Q: A phenylalanine sits beside a tryptophan and a leucine on a helix of this target, a phage tail assembly chaperone from Micrococcaceae. What suits that surface?

The target sequence is MGFDPNEPEQRRQLRAAMKAADISLSELWLKYFGLSGDAGEYEVEAYLQGLLSLPPMQRDLLALAANELIDDLPRPRAPYSDDFDGGTESGSDGSAASEDGSGRQADADE

The starting minibinder, of 64 residues, is SLREAYIDEMIRELRRAAREHDKPLTESLEEMIRRKLREAASEEEFQRYLDQLWGLVESIKARN

Computed backbone of the complex, before any changes:
């Protein structure tokens, strides 16, 4: 019986994120199910309503599910001027000689 | 296999319900659901997963 004093705030912030992103219980649960969540849809609904506790791992999987759904949505962004040109535009190599400014990286790669 | 046929049917129904009501499933989510169904540890667990997913389909259809 793991009472976690942070569980109510975790629940509240999950509900707020769902409301802001227009994520339904069905969408959340299906993503959570796909992430190998263990709780059923009714149990997740009861958790969201404050009627049932879930273990930290399951609450974190619900958070992951919501966050992945949010990350798949287009973010609200303001356009740059070249977003209206409609054609090919190669305008952004404004760095002067870019080979030593930040050799950090190299490396990425991989 | 027979299990794969059930999985394929379940995915088709989820895809149809999601499209008709809300948003299409992404391909990555379909793969995750397939993997979970394939990894069910027993026939009872497989049927439980199918029952949960069919319940979701019915819940989606019953809205509006």
């Amino acid at each position: 019986m793991g009472f976690d004093p942070n569980e109510p705030e975790q629940r509240r912030q999950l509900r707020a994120a769902m409301k802001a992103a227009d994520i339904s219980l069905s969408e959340l649960w299906l993503k959570y199910f796909g992430l190998s969540g263990d709780a059923g849809e009714y149990e997740v609904e009861a958790y969201l309503q404050g009627l049932l506790s879930l273990p930290p791992m399951q609450r974190d999987l619900l958070a992951l599910a919501a966050n992945e759904l949010i990350d798949d949505l287009p973010r609200p962004r303001a356009p740059y001027s070249d977003d209206f040109d409609g054609g090919t535009e190669s305008g952004s190599d404004g760095s002067a000689a870019s080979e030593d400014g930040s050799g950090r990286q190299a490396d990425a790669d991989e | 296999s027979l299990r794969e046929a059930y999985i394929d049917e379940m995915i088709r129904e989820l895809r149809r319900a999601a499209r008709e009501h809300d948003k299409p499933l992404t391909e990555s989510l379909e793969e995750m659901i397939r993997r979970k169904l394939r990894e069910a540890a027993s026939e009872e667990e497989f049927q439980r997963y199918l029952d949960q997913l069919w319940g979701l389909v019915e819940s989606i259809k019953a809205r509006n």

A: The starting design sets three helices against the target's W29, L30 and F33. All structures and outcomes here are a model's predictions, and none is an experimental measurement. Each round compares a mutation with the incumbent, the best design so far.

Q: What does T26I do to the binder?

A: T26, in a loop, only grazes target D72. With isoleucine, predicted binding is greatly reduced, and the model cannot place the binder reliably. So faint a contact does not explain this, though threonine may support the loop's shape.

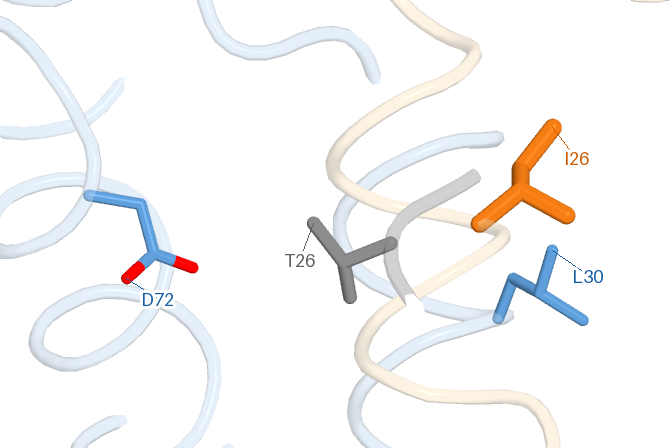
T26I overlaid on the earlier pose near target L30 and D72, with the old side chain gray, the new one orange and target residues blue. The close-ups each come from a single predicted structure, whose polar contacts are dashed; the text counts only contacts that most of the models share.

Q: What about L53F?

A: Binder L53, on the third helix, rests against target W29 and F33. The variant comes out far behind in the prediction, with no dependable arrangement of the complex. Another ring may be too bulky beside those aromatics.

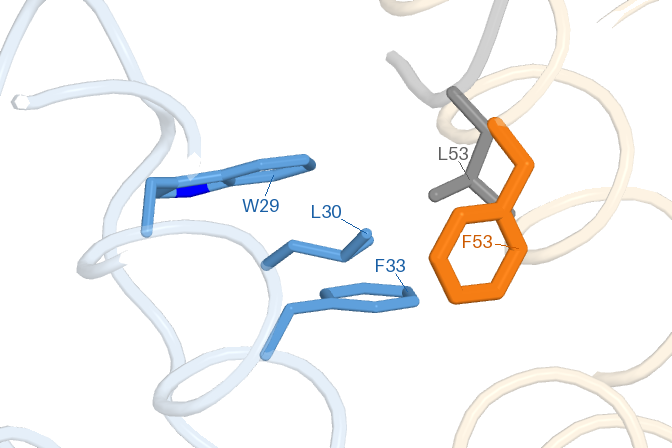
L53F beside target W29, L30 and F33.

Q: And L53G, at the same position?

A: This removes the side chain that meets target W29 and F33. The predicted effect is strongly negative, and the binder's placement is uncertain. Glycine probably leaves a gap and loosens the helix.

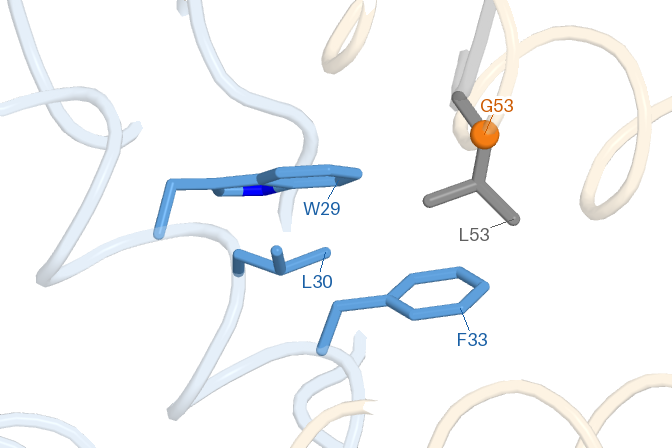
L53G on the earlier pose, with target W29, L30 and F33.

Q: How does L29F fare?

A: Binder L29, on the second helix, lies against target L30 and K31. The mutant is much less likely to bind, by the model. No convincing complex emerges, perhaps because a rigid ring cannot fit where leucine does.

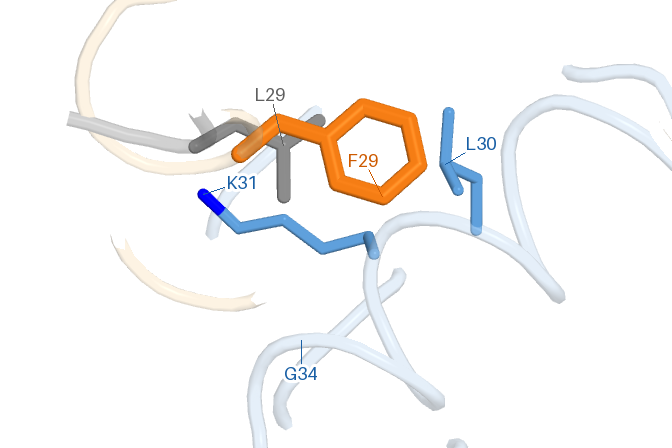
L29F on the earlier pose, with target L30, K31 and G34.

Q: What happens with D22G in the binder's loop?

A: Binder D22 has no consistent contact with the target. Predicted binding is improved, and this variant becomes the incumbent. Glycine makes no steady contact either, but binder H21 gains a hydrogen bond to target S24, and binder R63 a salt bridge to target E45. Glycine may let the loop turn more easily, or it may help to remove a negative charge near the target's acidic residues.

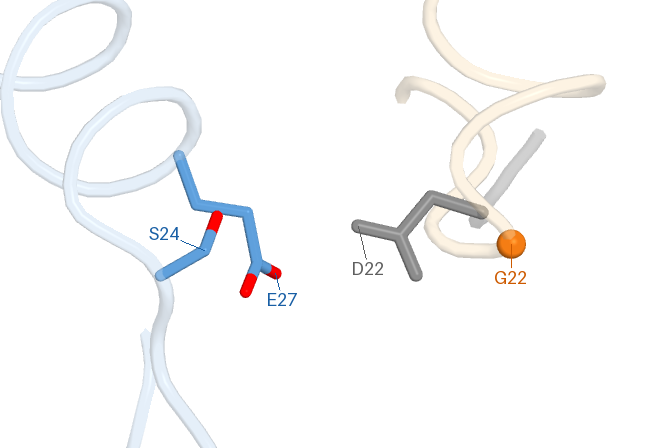
D22G with target S24 and E27.

Q: With G22 in place, what does L56Q do?

A: Binder L56, on the third helix, touches target S26, W29, L30 and E41. The mutation is predicted to impair binding. Glutamine still meets target S26, W29 and L30 and adds a hydrogen bond to S26, but binder H21 loses its bond to target S24 and binder I33 leaves target L30. The new bond probably does not repay the cost of putting a polar amide against a hydrophobic patch.

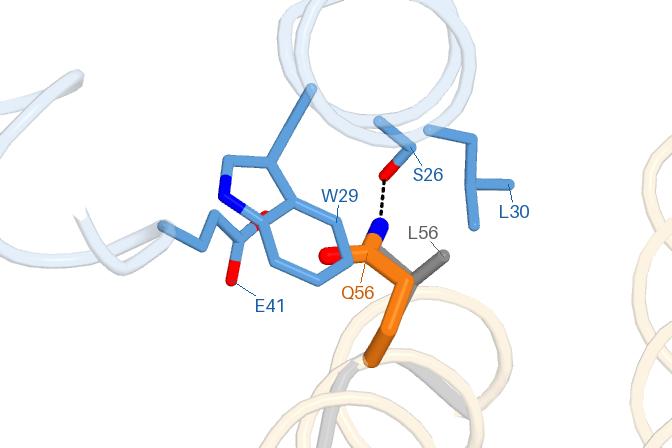
L56Q among target S26, W29, L30 and E41.

Q: How does L53G behave in this incumbent?

A: It again takes away the leucine facing target W29 and F33. Predicted binding drops sharply, with no reliable docking. The altered loop apparently cannot make up for the missing packing.

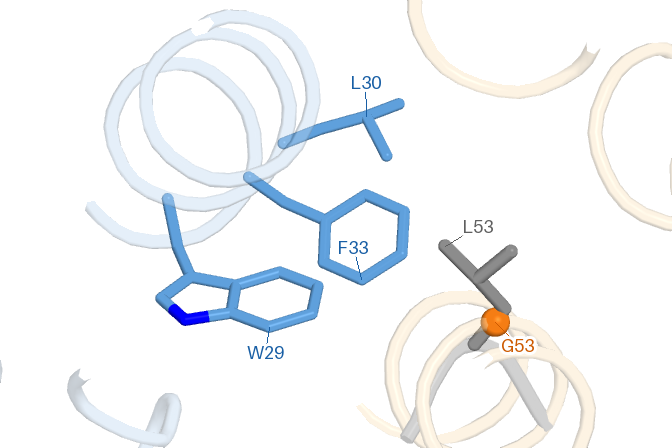
L53G superposed on the earlier pose, near target W29, L30 and F33.

Q: What about K36M?

A: Binder K36, on the second helix, leans on target F33 and hydrogen-bonds to its backbone. Methionine comes out far behind in the prediction, leaving the complex unresolved. It has similar length but cannot donate that hydrogen bond, which suggests that the charged tip matters.

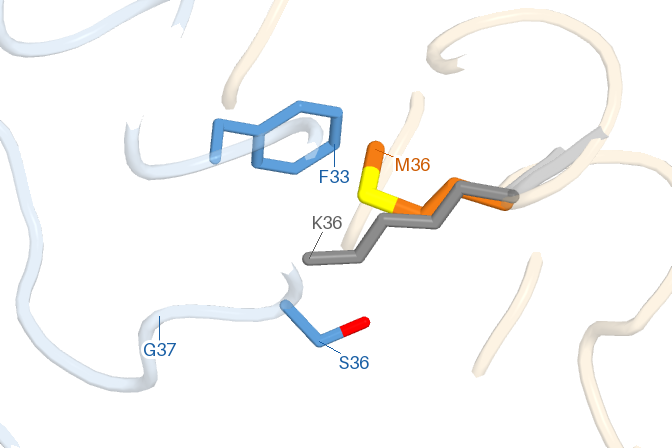
K36M on the earlier pose, with target F33, S36 and G37.

Q: And the charge reversal K23E?

A: Binder K23, in the loop, forms salt bridges with target D22 and E27, bonds to the backbone of the former and lies against the latter. The predicted effect is heavily negative, and the model settles on no clear placement. Glutamate is probably repelled by the acids that attract lysine.

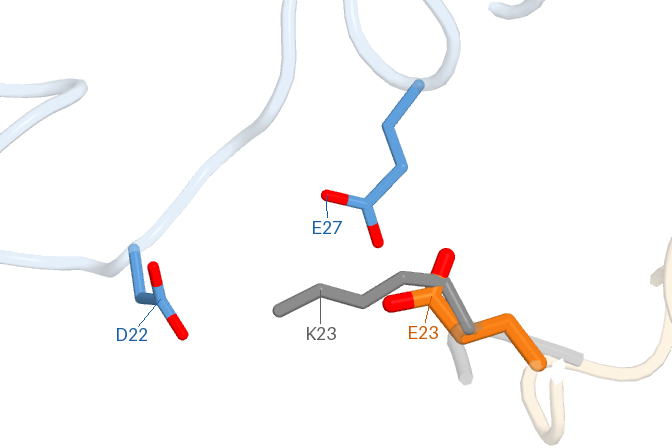
K23E with target D22 and E27.

Q: What does L14Y do?

A: Binder L14 reaches from the first helix to target L30. With tyrosine, the design is far less likely to bind, by the model, and no trustworthy contacts can be read. The larger, more polar side chain may crowd both the interface and the binder's core.

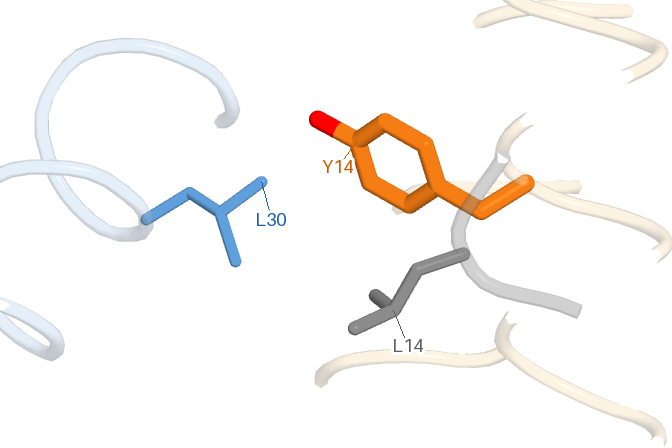
L14Y beside target L30.

Q: How about K36R?

A: The lysine being replaced touches target F33 and bonds to its backbone. Arginine comes out ahead in the prediction and joins G22 in the incumbent. It keeps those interactions and adds a hydrogen bond to the backbone of target G37, contact with target S36 and a salt bridge to target D38. Binder I33 now meets target F33, while binder R63 loses its bridge to target E45. Arginine's broad tip probably helps by offering more hydrogen-bond donors to this target loop, where methionine offers none.

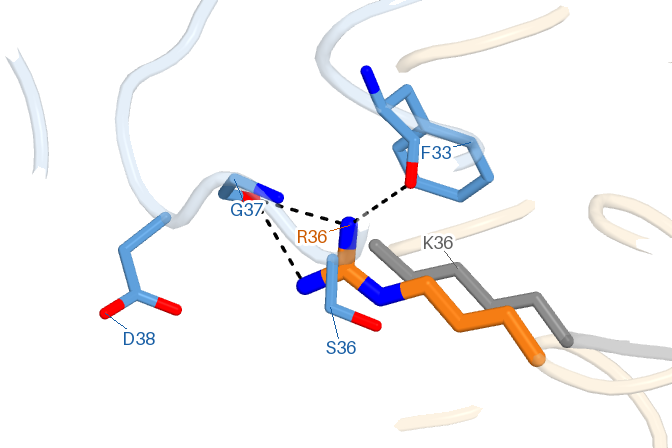
K36R with target F33, S36, G37 and D38.

Q: What does L53F do alongside R36?

A: The leucine against target W29 and F33 again gives way to a ring. This is predicted to impair binding severely, and the binder finds no definite position. The space seems no more accommodating than before.

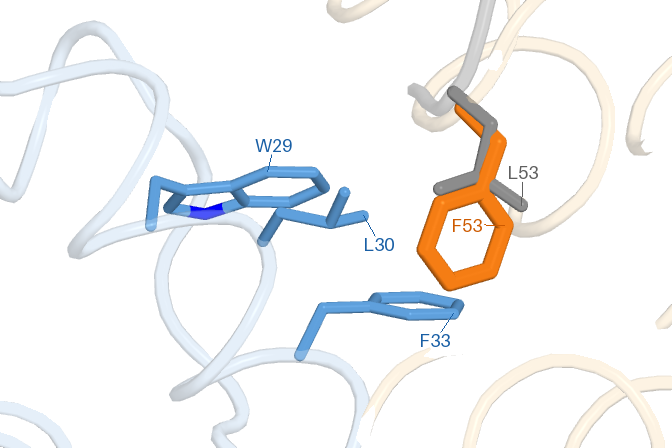
L53F on the earlier pose, with target W29, L30 and F33.

Q: And L56A?

A: In the incumbent, L56 contacts target S26, W29 and L30. The predicted effect is positive, so A56 is carried forward with G22 and R36. Alanine still touches target W29 and L30, although binder H21, I33 and I60 lose their contacts with target S24, L30 and S26, respectively. Those losses do not explain the gain. Possibly a small nonpolar residue sits more comfortably here than leucine, without glutamine's polar cost.

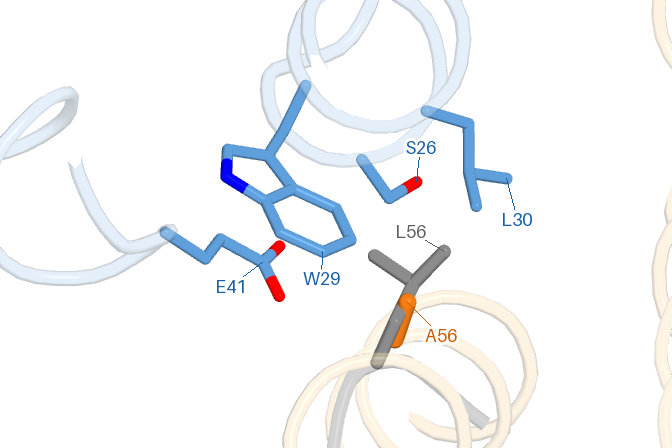
L56A among target S26, W29, L30 and E41.

Q: What comes of R63T?

A: Binder R63, near the end of the third helix, now has no lasting target contact. Predicted binding is essentially unchanged, and the incumbent stays. Threonine only brushes target S26, so the position probably contributes little.

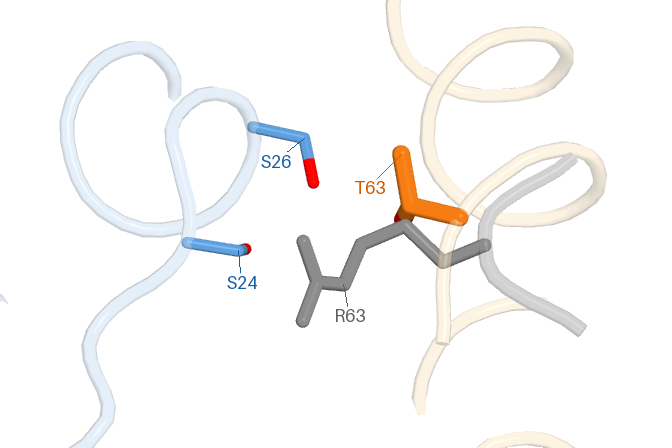
R63T near target S24 and S26.

Q: What about I33L?

A: Binder I33, on the second helix, sits against target F33. The variant comes out about level in the prediction and is not kept. Leucine makes the same contact, suggesting that either aliphatic shape serves.

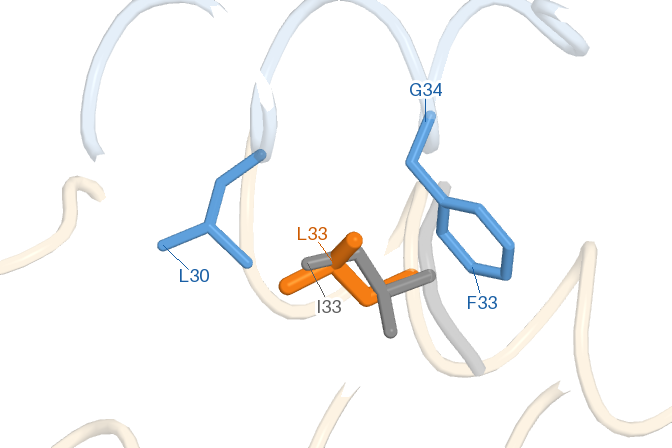
I33L with target L30, F33 and G34.

Q: How does L53K fare?

A: This swaps the leucine at target W29 and F33 for a charged residue. Predicted binding is much reduced, with no credible pose. Burying a charge is probably costly here, and taken with glycine and phenylalanine, the result suggests that both size and hydrophobicity matter.

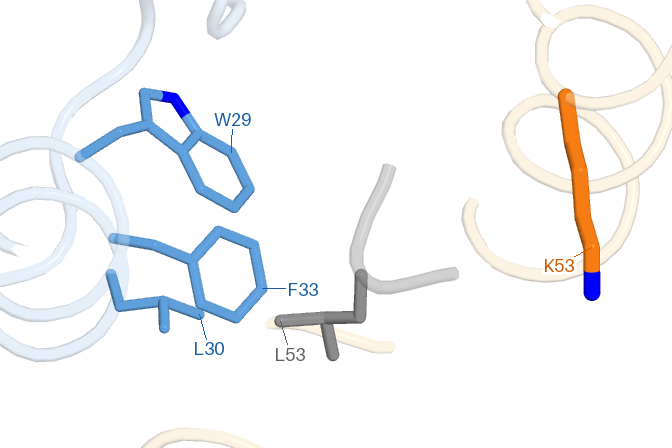
L53K on the earlier pose, with target W29, L30 and F33.

Q: And L14P?

A: Binder L14 is the first helix's contact with target L30. Proline makes the design far less likely to bind, by the model. It holds no steady target contact, and binder L53 loses target W29, though binder I60 regains target S26. Proline probably distorts the helix and, like tyrosine, cannot reproduce leucine's fit.

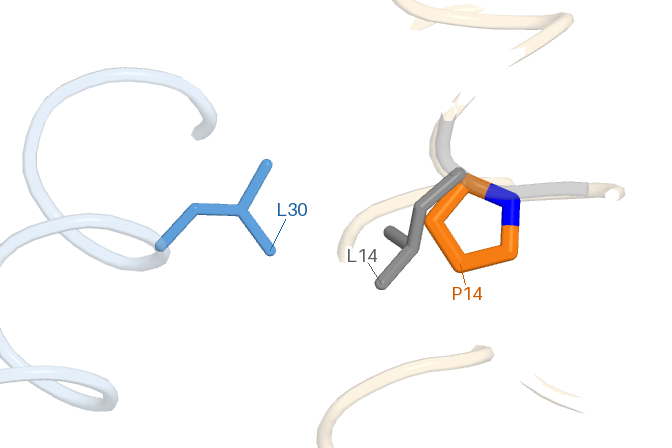
L14P beside target L30.

Q: Which design stands highest at this point?

A: The overall best is D22G+K36R+L56A, which comes out far ahead of the start in the prediction and has a confidently modelled interface.

Its sequence is SLREAYIDEMIRELRRAAREHGKPLTESLEEMIRRRLREAASEEEFQRYLDQLWGAVESIKARN

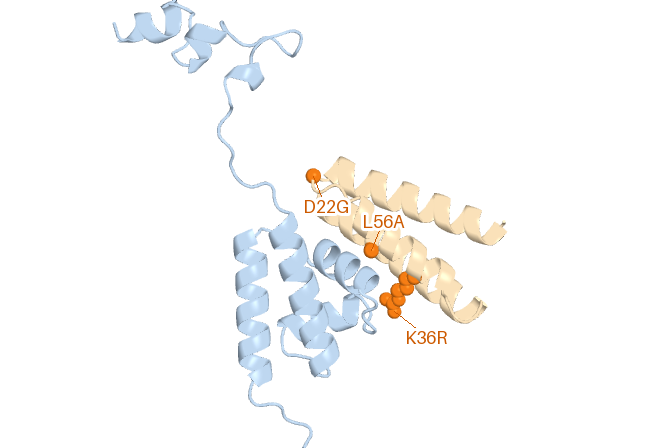
The whole final complex, with the target pale blue, the binder pale orange and the changes D22G+K36R+L56A as orange spheres.

Q: So what does this target want from a binder?

A: The predictions favor closely fitted nonpolar side chains over target W29, L30 and F33: leucines at binder positions 14, 29 and 53, alanine at 56, and isoleucine or leucine at 33. Binder M32, Y49 and Q52 add packing, and S59 hydrogen-bonds to target E41, but no round tests them.

At the edges, they favor lysine at binder position 23, facing target D22 and E27, with glycine before it and threonine kept at 26. They also favor arginine at binder position 36, bonding to the backbone of target F33 and G37. Its salt bridge to target D38 is less certain, being absent from the final complex.

They argue against aromatic rings in place of the binder's leucines at 14, 29 and 53, glycine or lysine at 53, proline at 14, glutamine at 56, an acid at 23, isoleucine at 26, and a side chain at 36 that cannot donate hydrogen bonds.